# A helical minibinder against a Rhodobacterales glutathione-dependent peroxiredoxin

The starting design was an 87-residue minibinder that laid two helices against its target, a glutathione-dependent peroxiredoxin from Rhodobacterales. All structures and outcomes here came from computational prediction rather than measurement, and real binding may differ.

Target sequence: MTISVGDRLPQATFLTLGPDGPEEVTAERFFGAGRAVLIGMPGAFTGTCSSAHLPSVVAAMEQIRARGVDRVAVVTVNDPFVLDAWSRAHGAAEAGVTMLADADAAFTRAMGLVFSAPQRGLIDRSVRYAAIIDDGVVTELDVEQGRGTCDMTGGAAILAKL

Starting binder sequence: GELEELDEEQRELYKEIEETFKKMIELYEKYEEANGGDDDDDEEEAEELYRKYLRQEQRRQRLFRKWLRNRRRRRRLEEEEEEEEES

On the binder's first helix, Tyr14, Phe21 and Met24 covered a hydrophobic patch formed by target Phe81, Val82 and Ala85, while Ile25 and Tyr28 met target Phe45. The second helix ran from Tyr50 and Tyr53, beside the target's Phe45 loop, to Phe64, Trp67 and Leu68, near target Leu15 and Pro22. Along it, binder Glu57, Arg60, Arg65, Arg72 and Arg75 formed salt bridges with target Arg125, Asp79, Asp124, Asp104 and Glu24, respectively.

Every substitution was made in the binder. Each variant was built on and compared with the template, meaning the best design up to that point.

1. Tyr53Thr + Arg72Met weakened predicted binding. Tyr53 had rested on target Phe45 and hydrogen-bonded to the backbone of Ala44 and Phe45, a loop that the short threonine apparently could not reach. Neutral methionine likewise gave up the salt bridge from Arg72 to target Asp104. Fresh contacts from binder Met24 to target Phe45 and binder Gln58 to target Gly121 did not compensate, and either substitution could have caused the decline.

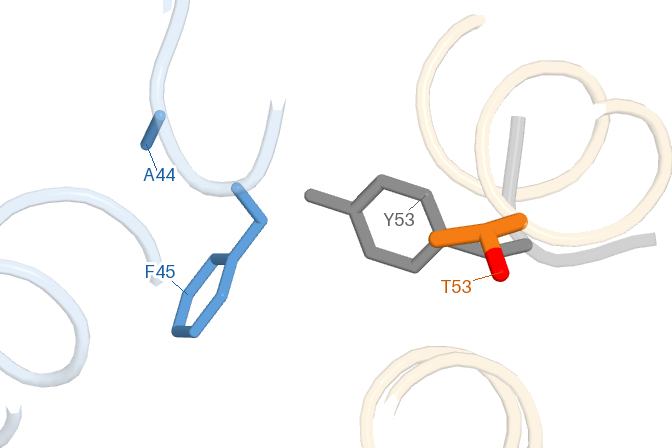
Tyr53Thr beside target Ala44 and Phe45, with the old side chain in gray, the new one in orange and target residues in blue. These views use one predicted model apiece and draw its polar contacts as dashes; a bond that most other predictions lack is treated as absent in the text.

2. Leu68Pro + Arg72Val was expected to be a far weaker binder, and no reliable bound arrangement emerged. Leu68 had lain against target Leu15 and Asp104, with Arg72 pairing with the same aspartate. Proline lacks the backbone NH that a helix needs, and valine is uncharged and poorly suited to helices, so the pair may have disturbed the second helix as well as its contacts.

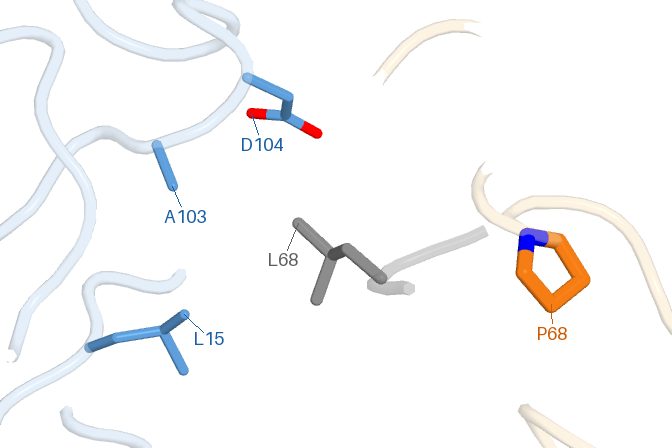
Leu68Pro near target Leu15, Ala103 and Asp104, with the variant superimposed on the earlier design's pose.

3. Tyr28Phe left predicted binding essentially unchanged, and the template was kept. The ring still lay against target Phe45, but the hydrogen bond to target Ser50 disappeared with the hydroxyl. Binder Arg65 meanwhile gained a hydrogen bond to the backbone of target Ala103. The Ser50 bond therefore seemed dispensable.

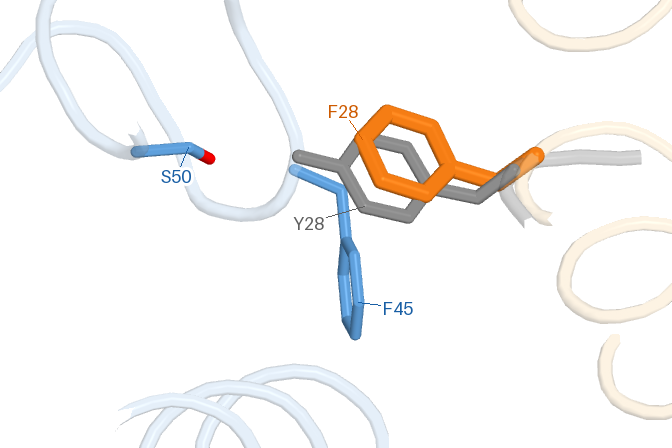
Tyr28Phe with target Phe45 and Ser50.

4. With Tyr28Glu + Arg60Lys, predicted binding was much weaker and the binder could not be placed with confidence. Glutamate put a charge where a ring had covered hydrophobic target Phe45. Lysine kept the charge of Arg60 but lacked its broad guanidinium group, and Arg60 had both paired with target Asp79 and leaned on Val82. Either change could have been responsible.

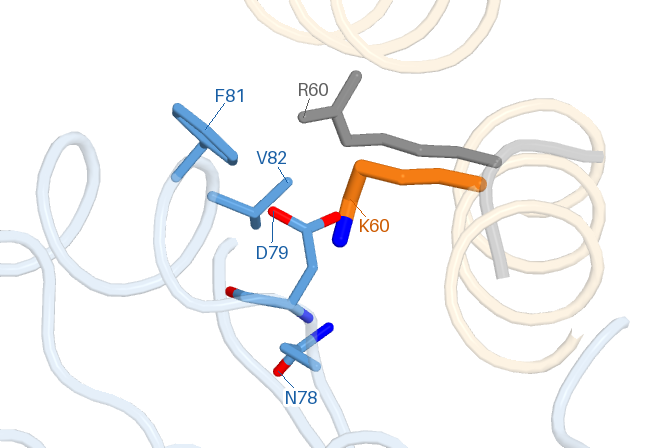
Arg60Lys among target Asn78, Asp79, Phe81 and Val82, with the variant overlaid on the earlier design's pose.

5. Phe64Leu made predicted binding far weaker, leaving no dependable model of the complex. Phe64, on the second helix, had occupied a site lined by target Leu15, Asp79, Pro80, Phe81 and Ala103. Leucine is also hydrophobic, but it is smaller and has no flat aromatic face, so it probably left this site underfilled.

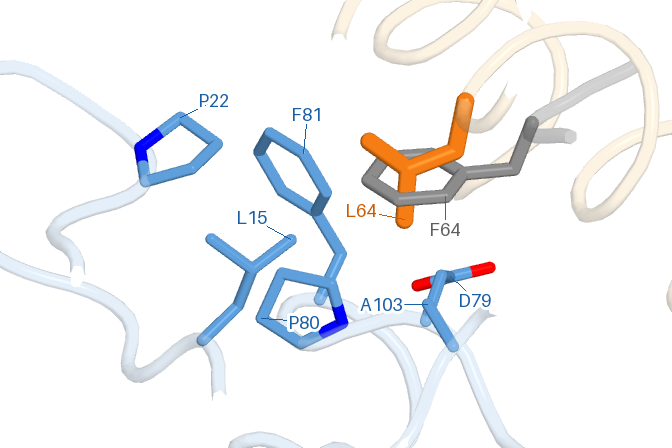
Phe64Leu with target Leu15, Pro22, Asp79, Pro80, Phe81 and Ala103.

6. Phe64Trp gave stronger predicted binding and became the template. The indole stayed against target Leu15, Asp79, Pro80 and Phe81, exchanged Ala103 for Pro22, and hydrogen-bonded to Asp79. Binder Tyr14 also reached target Pro22, and binder Tyr50 bonded to the target's Phe45 backbone. Binder Ile25, Tyr53 and Arg60 lost their links to target Phe45, Ala44 and Val82, respectively. Taken with the leucine result, this suggested that the site rewarded a large aromatic surface.

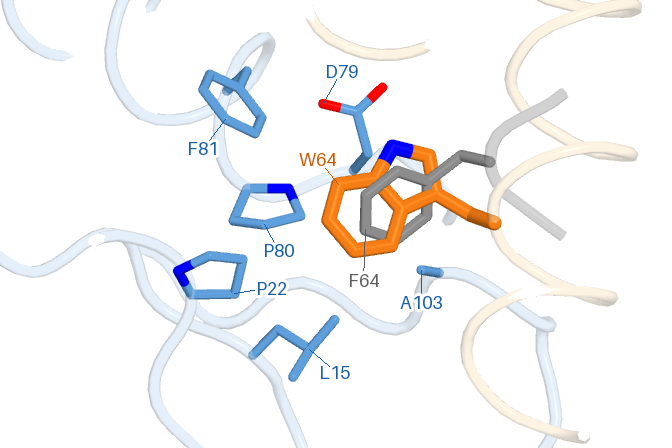
Phe64Trp with target Leu15, Pro22, Asp79, Pro80, Phe81 and Ala103.

7. Glu57Asp + Trp67Tyr was expected to be a stronger binder, and both substitutions were carried forward. Though shorter, aspartate preserved the hydrogen bond to target Asn78 and the salt bridge with Arg125. Position 67 had no persistent target contact either in the template or with tyrosine. Binder Trp64 picked up target Ala103 and dropped its hydrogen bond to Asp79, so that bond appeared inessential. The contacts did not explain the gain or show which substitution produced it.

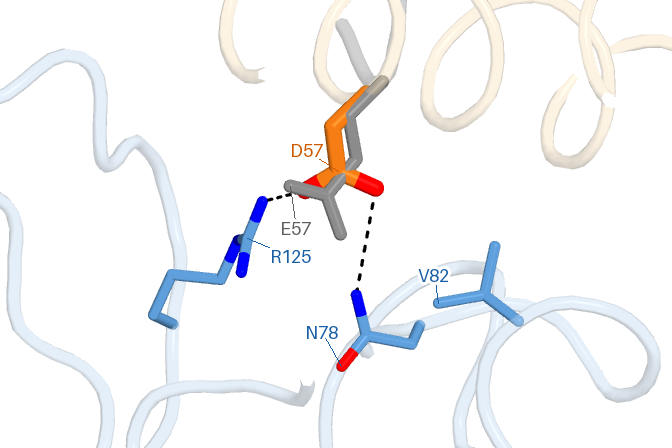
Glu57Asp with target Asn78, Val82 and Arg125.

8. Predicted binding became much weaker with Gln61Arg. Arginine retained the glutamine's hydrogen bond to the backbone of target Ile123, but brought a positive charge close to target Arg125. Repulsion was the likely problem, and it may have unsettled the neighbors: binder Gln58, Trp64 and Arg65 lost contacts with target Gly121, Ala103 and Asp104, respectively.

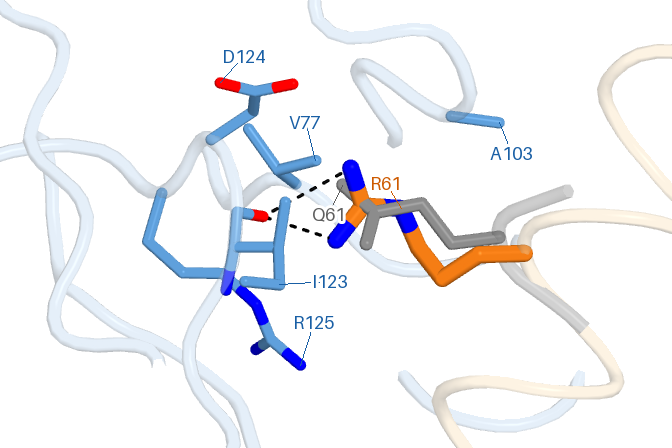
Gln61Arg with target Val77, Ala103, Ile123, Asp124 and Arg125.

9. Phe21Leu strengthened predicted binding and was adopted as the template. Leucine touched the same target residues, Phe81, Val82 and Ala85, but the binder shifted. Its Met24 and Ile25 now met target Phe45, and its Tyr28 reached target Thr46. In exchange, binder Tyr50 lost its bond to the target's Phe45 backbone, Tyr53 stopped packing on that residue, and Asp57 parted from target Arg125. The smaller side chain plausibly let the first helix settle more snugly.

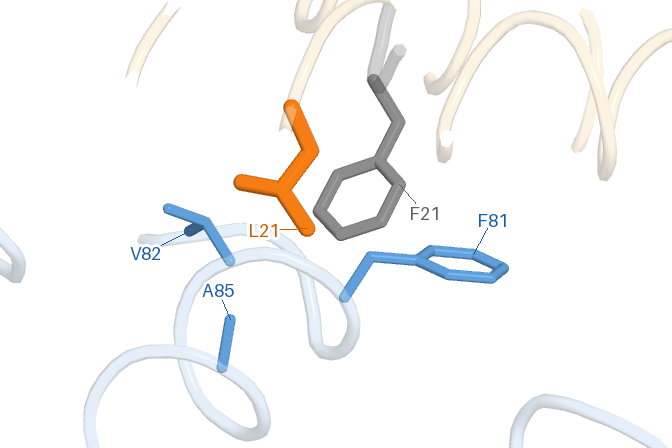
Phe21Leu against target Phe81, Val82 and Ala85.

10. Arg60His + Gln61Arg yielded much weaker predicted binding. Histidine still touched target Val82, but offered Asp79 a hydrogen bond in place of a salt bridge. Gln61 had only grazed target Arg125 in this template, and arginine again set like charges together. Binder Met24 left target Phe45, while Tyr28 and Tyr53 lost their bonds to the target backbone at Gly47 and Phe45. Since Gln61Arg alone had been so costly, the histidine's share remained uncertain.

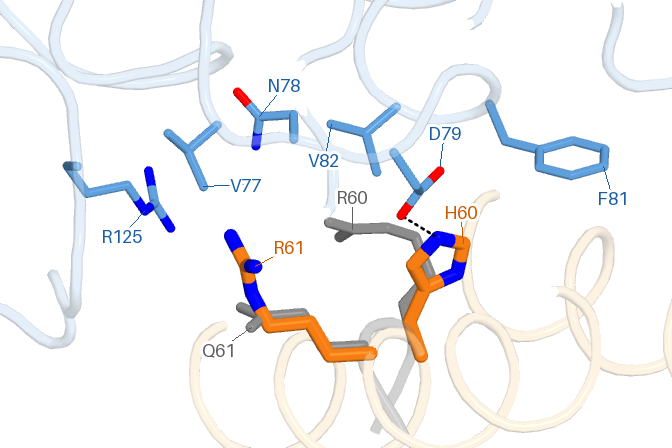
Arg60His + Gln61Arg with target Val77, Asn78, Asp79, Phe81, Val82 and Arg125.

11. Leu21Phe + Arg75Leu was expected to be a weaker binder. With phenylalanine back on target Phe81, Val82 and Ala85, the pose shifted and the second-helix contacts given up in variant 9 returned. Binder Met24 lost target Phe45, and Tyr28 lost target Thr46 and Gly47. Leu75 could not replace the salt bridge to target Glu24. The reversal at position 21 might have been enough to explain the result, leaving the value of that bridge unresolved.

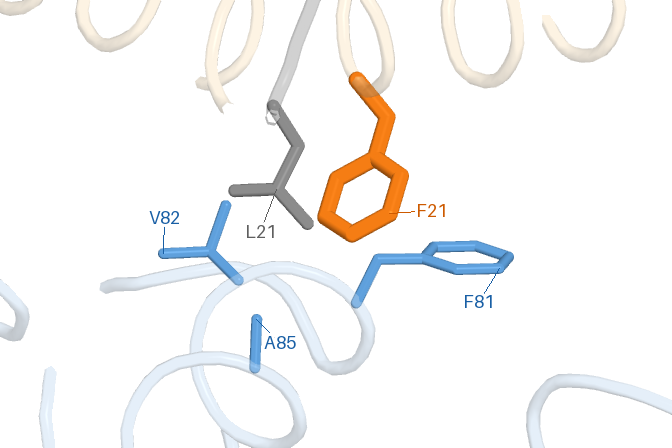
Leu21Phe against target Phe81, Val82 and Ala85.

12. After Tyr53Phe, predicted binding was weaker. The ring packed against target Phe45, but without a hydroxyl it could no longer hydrogen-bond to that residue's backbone. Binder Met24 also came away from target Phe45, and Tyr28 from target Thr46 and Gly47. Consistent with the threonine variant, this position seemed to need a polar tip on a side chain long enough to reach the loop.

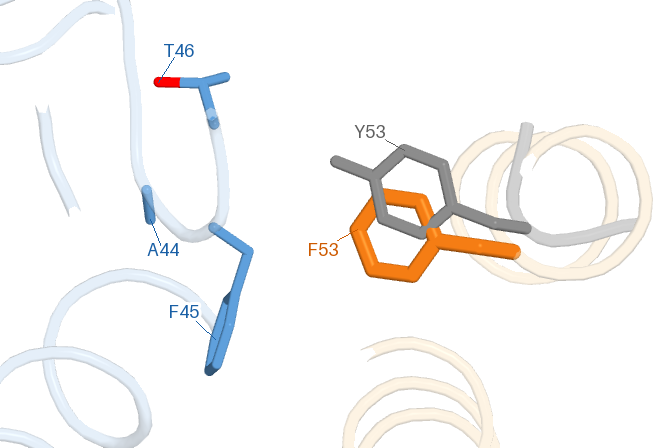
Tyr53Phe beside target Ala44, Phe45 and Thr46.

13. Gln61Arg, made alone on the Leu21 template, produced far weaker predicted binding. Where glutamine had only brushed target Arg125, arginine bonded to the backbone of target Ile123 and again placed its charge near Arg125. Around the target's Phe45 loop, binder Tyr53 gained contacts, Tyr28 traded Gly47 for Ser50, and Met24 lost Phe45. The added hydrogen bonds apparently could not offset the repulsion.

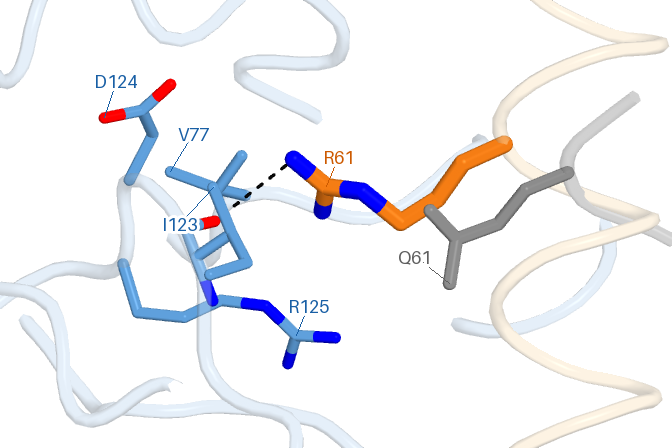
Gln61Arg with target Val77, Ile123, Asp124 and Arg125.

14. Tyr50Glu + Leu54Phe was expected to be a much weaker binder. Locally it looked attractive: glutamate replaced a hydrogen bond to the backbone of target Arg120 with a salt bridge, and phenylalanine extended the leucine's packing on Arg120 to target Thr46 and Leu122. Binder Tyr28 and Tyr53 also gained hydrogen bonds. However, binder Leu21, Met24 and Tyr28 lost their packing on target Ala85, Phe45 and Thr46, respectively. The changes may have levered the first helix out of place, though neither was tested alone.

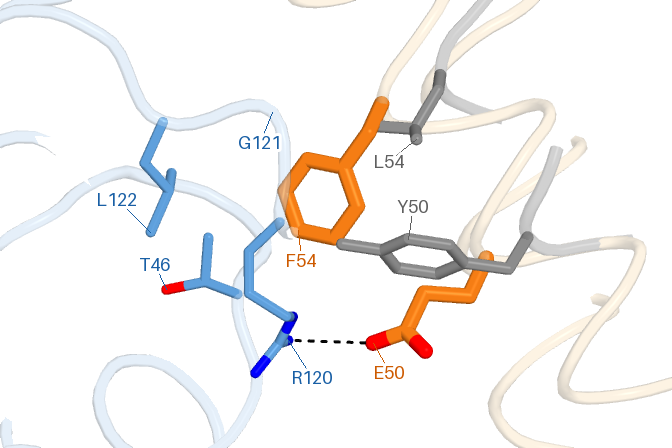
Tyr50Glu + Leu54Phe with target Thr46, Arg120, Gly121 and Leu122.

15. Tyr67Phe left predicted binding far weaker. Tyr67 lay against target Pro22 in this template, whereas phenylalanine held no lasting contact. Binder Leu21 lost target Ala85, and Tyr28 lost target Thr46 and Gly47, although binder Arg72 regained its salt bridge with target Asp104. The tyrosine hydroxyl had no evident partner on the target, so the size of the effect was not well explained.

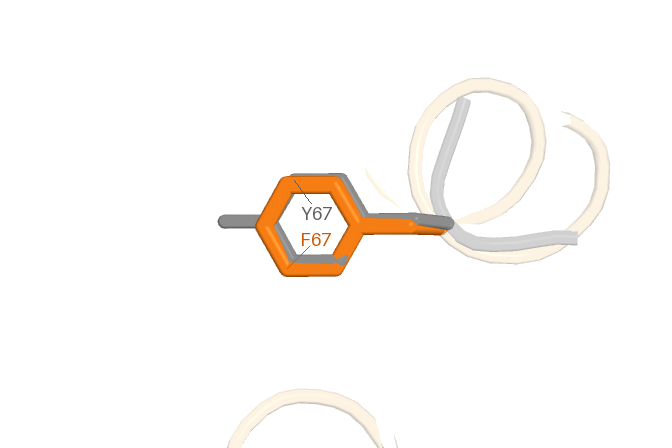
Tyr67Phe, with the previous binder superimposed on the new pose and no target residue near enough to be drawn.

The best design overall was variant 9, which carried Phe21Leu + Glu57Asp + Phe64Trp + Trp67Tyr. Its predicted binding was far stronger than that of the starting design, and its interface was modelled with confidence.

Final binder sequence: GELEELDEEQRELYKEIEETLKKMIELYEKYEEANGGDDDDDEEEAEELYRKYLRQDQRRQRLWRKYLRNRRRRRRLEEEEEEEEES

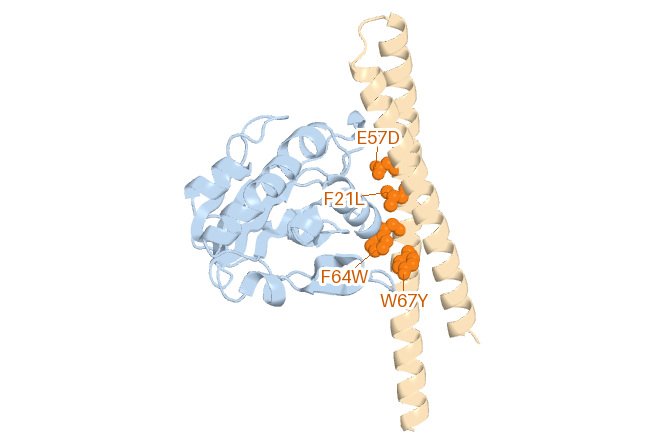
The final complex, with the target in pale blue, the binder in pale orange and side chains that differ from the start as orange spheres.

The predictions favored a large aromatic at binder position 64, best tryptophan, in the site around target Leu15, Pro80 and Phe81. At position 21 they preferred leucine to phenylalanine against target Phe81, Val82 and Ala85, with binder Met24, Ile25 and the ring of Tyr28 covering target Phe45. They also favored tyrosine over phenylalanine at position 53, for bonding to the target's Phe45 backbone, and at position 67, beside target Pro22. Evidence from paired substitutions, which was less certain, supported Asp57, Arg60 opposite target Asp79, and Tyr50 and Leu54 beside target Arg120.

The clearest things to avoid were arginine at binder position 61, next to target Arg125, and a smaller aliphatic side chain at position 64. Proline within the second helix and a charge at position 28 were also suspect. Extra salt bridges or hydrogen bonds did not rescue predicted binding in variants where the first helix lost part of its hydrophobic packing.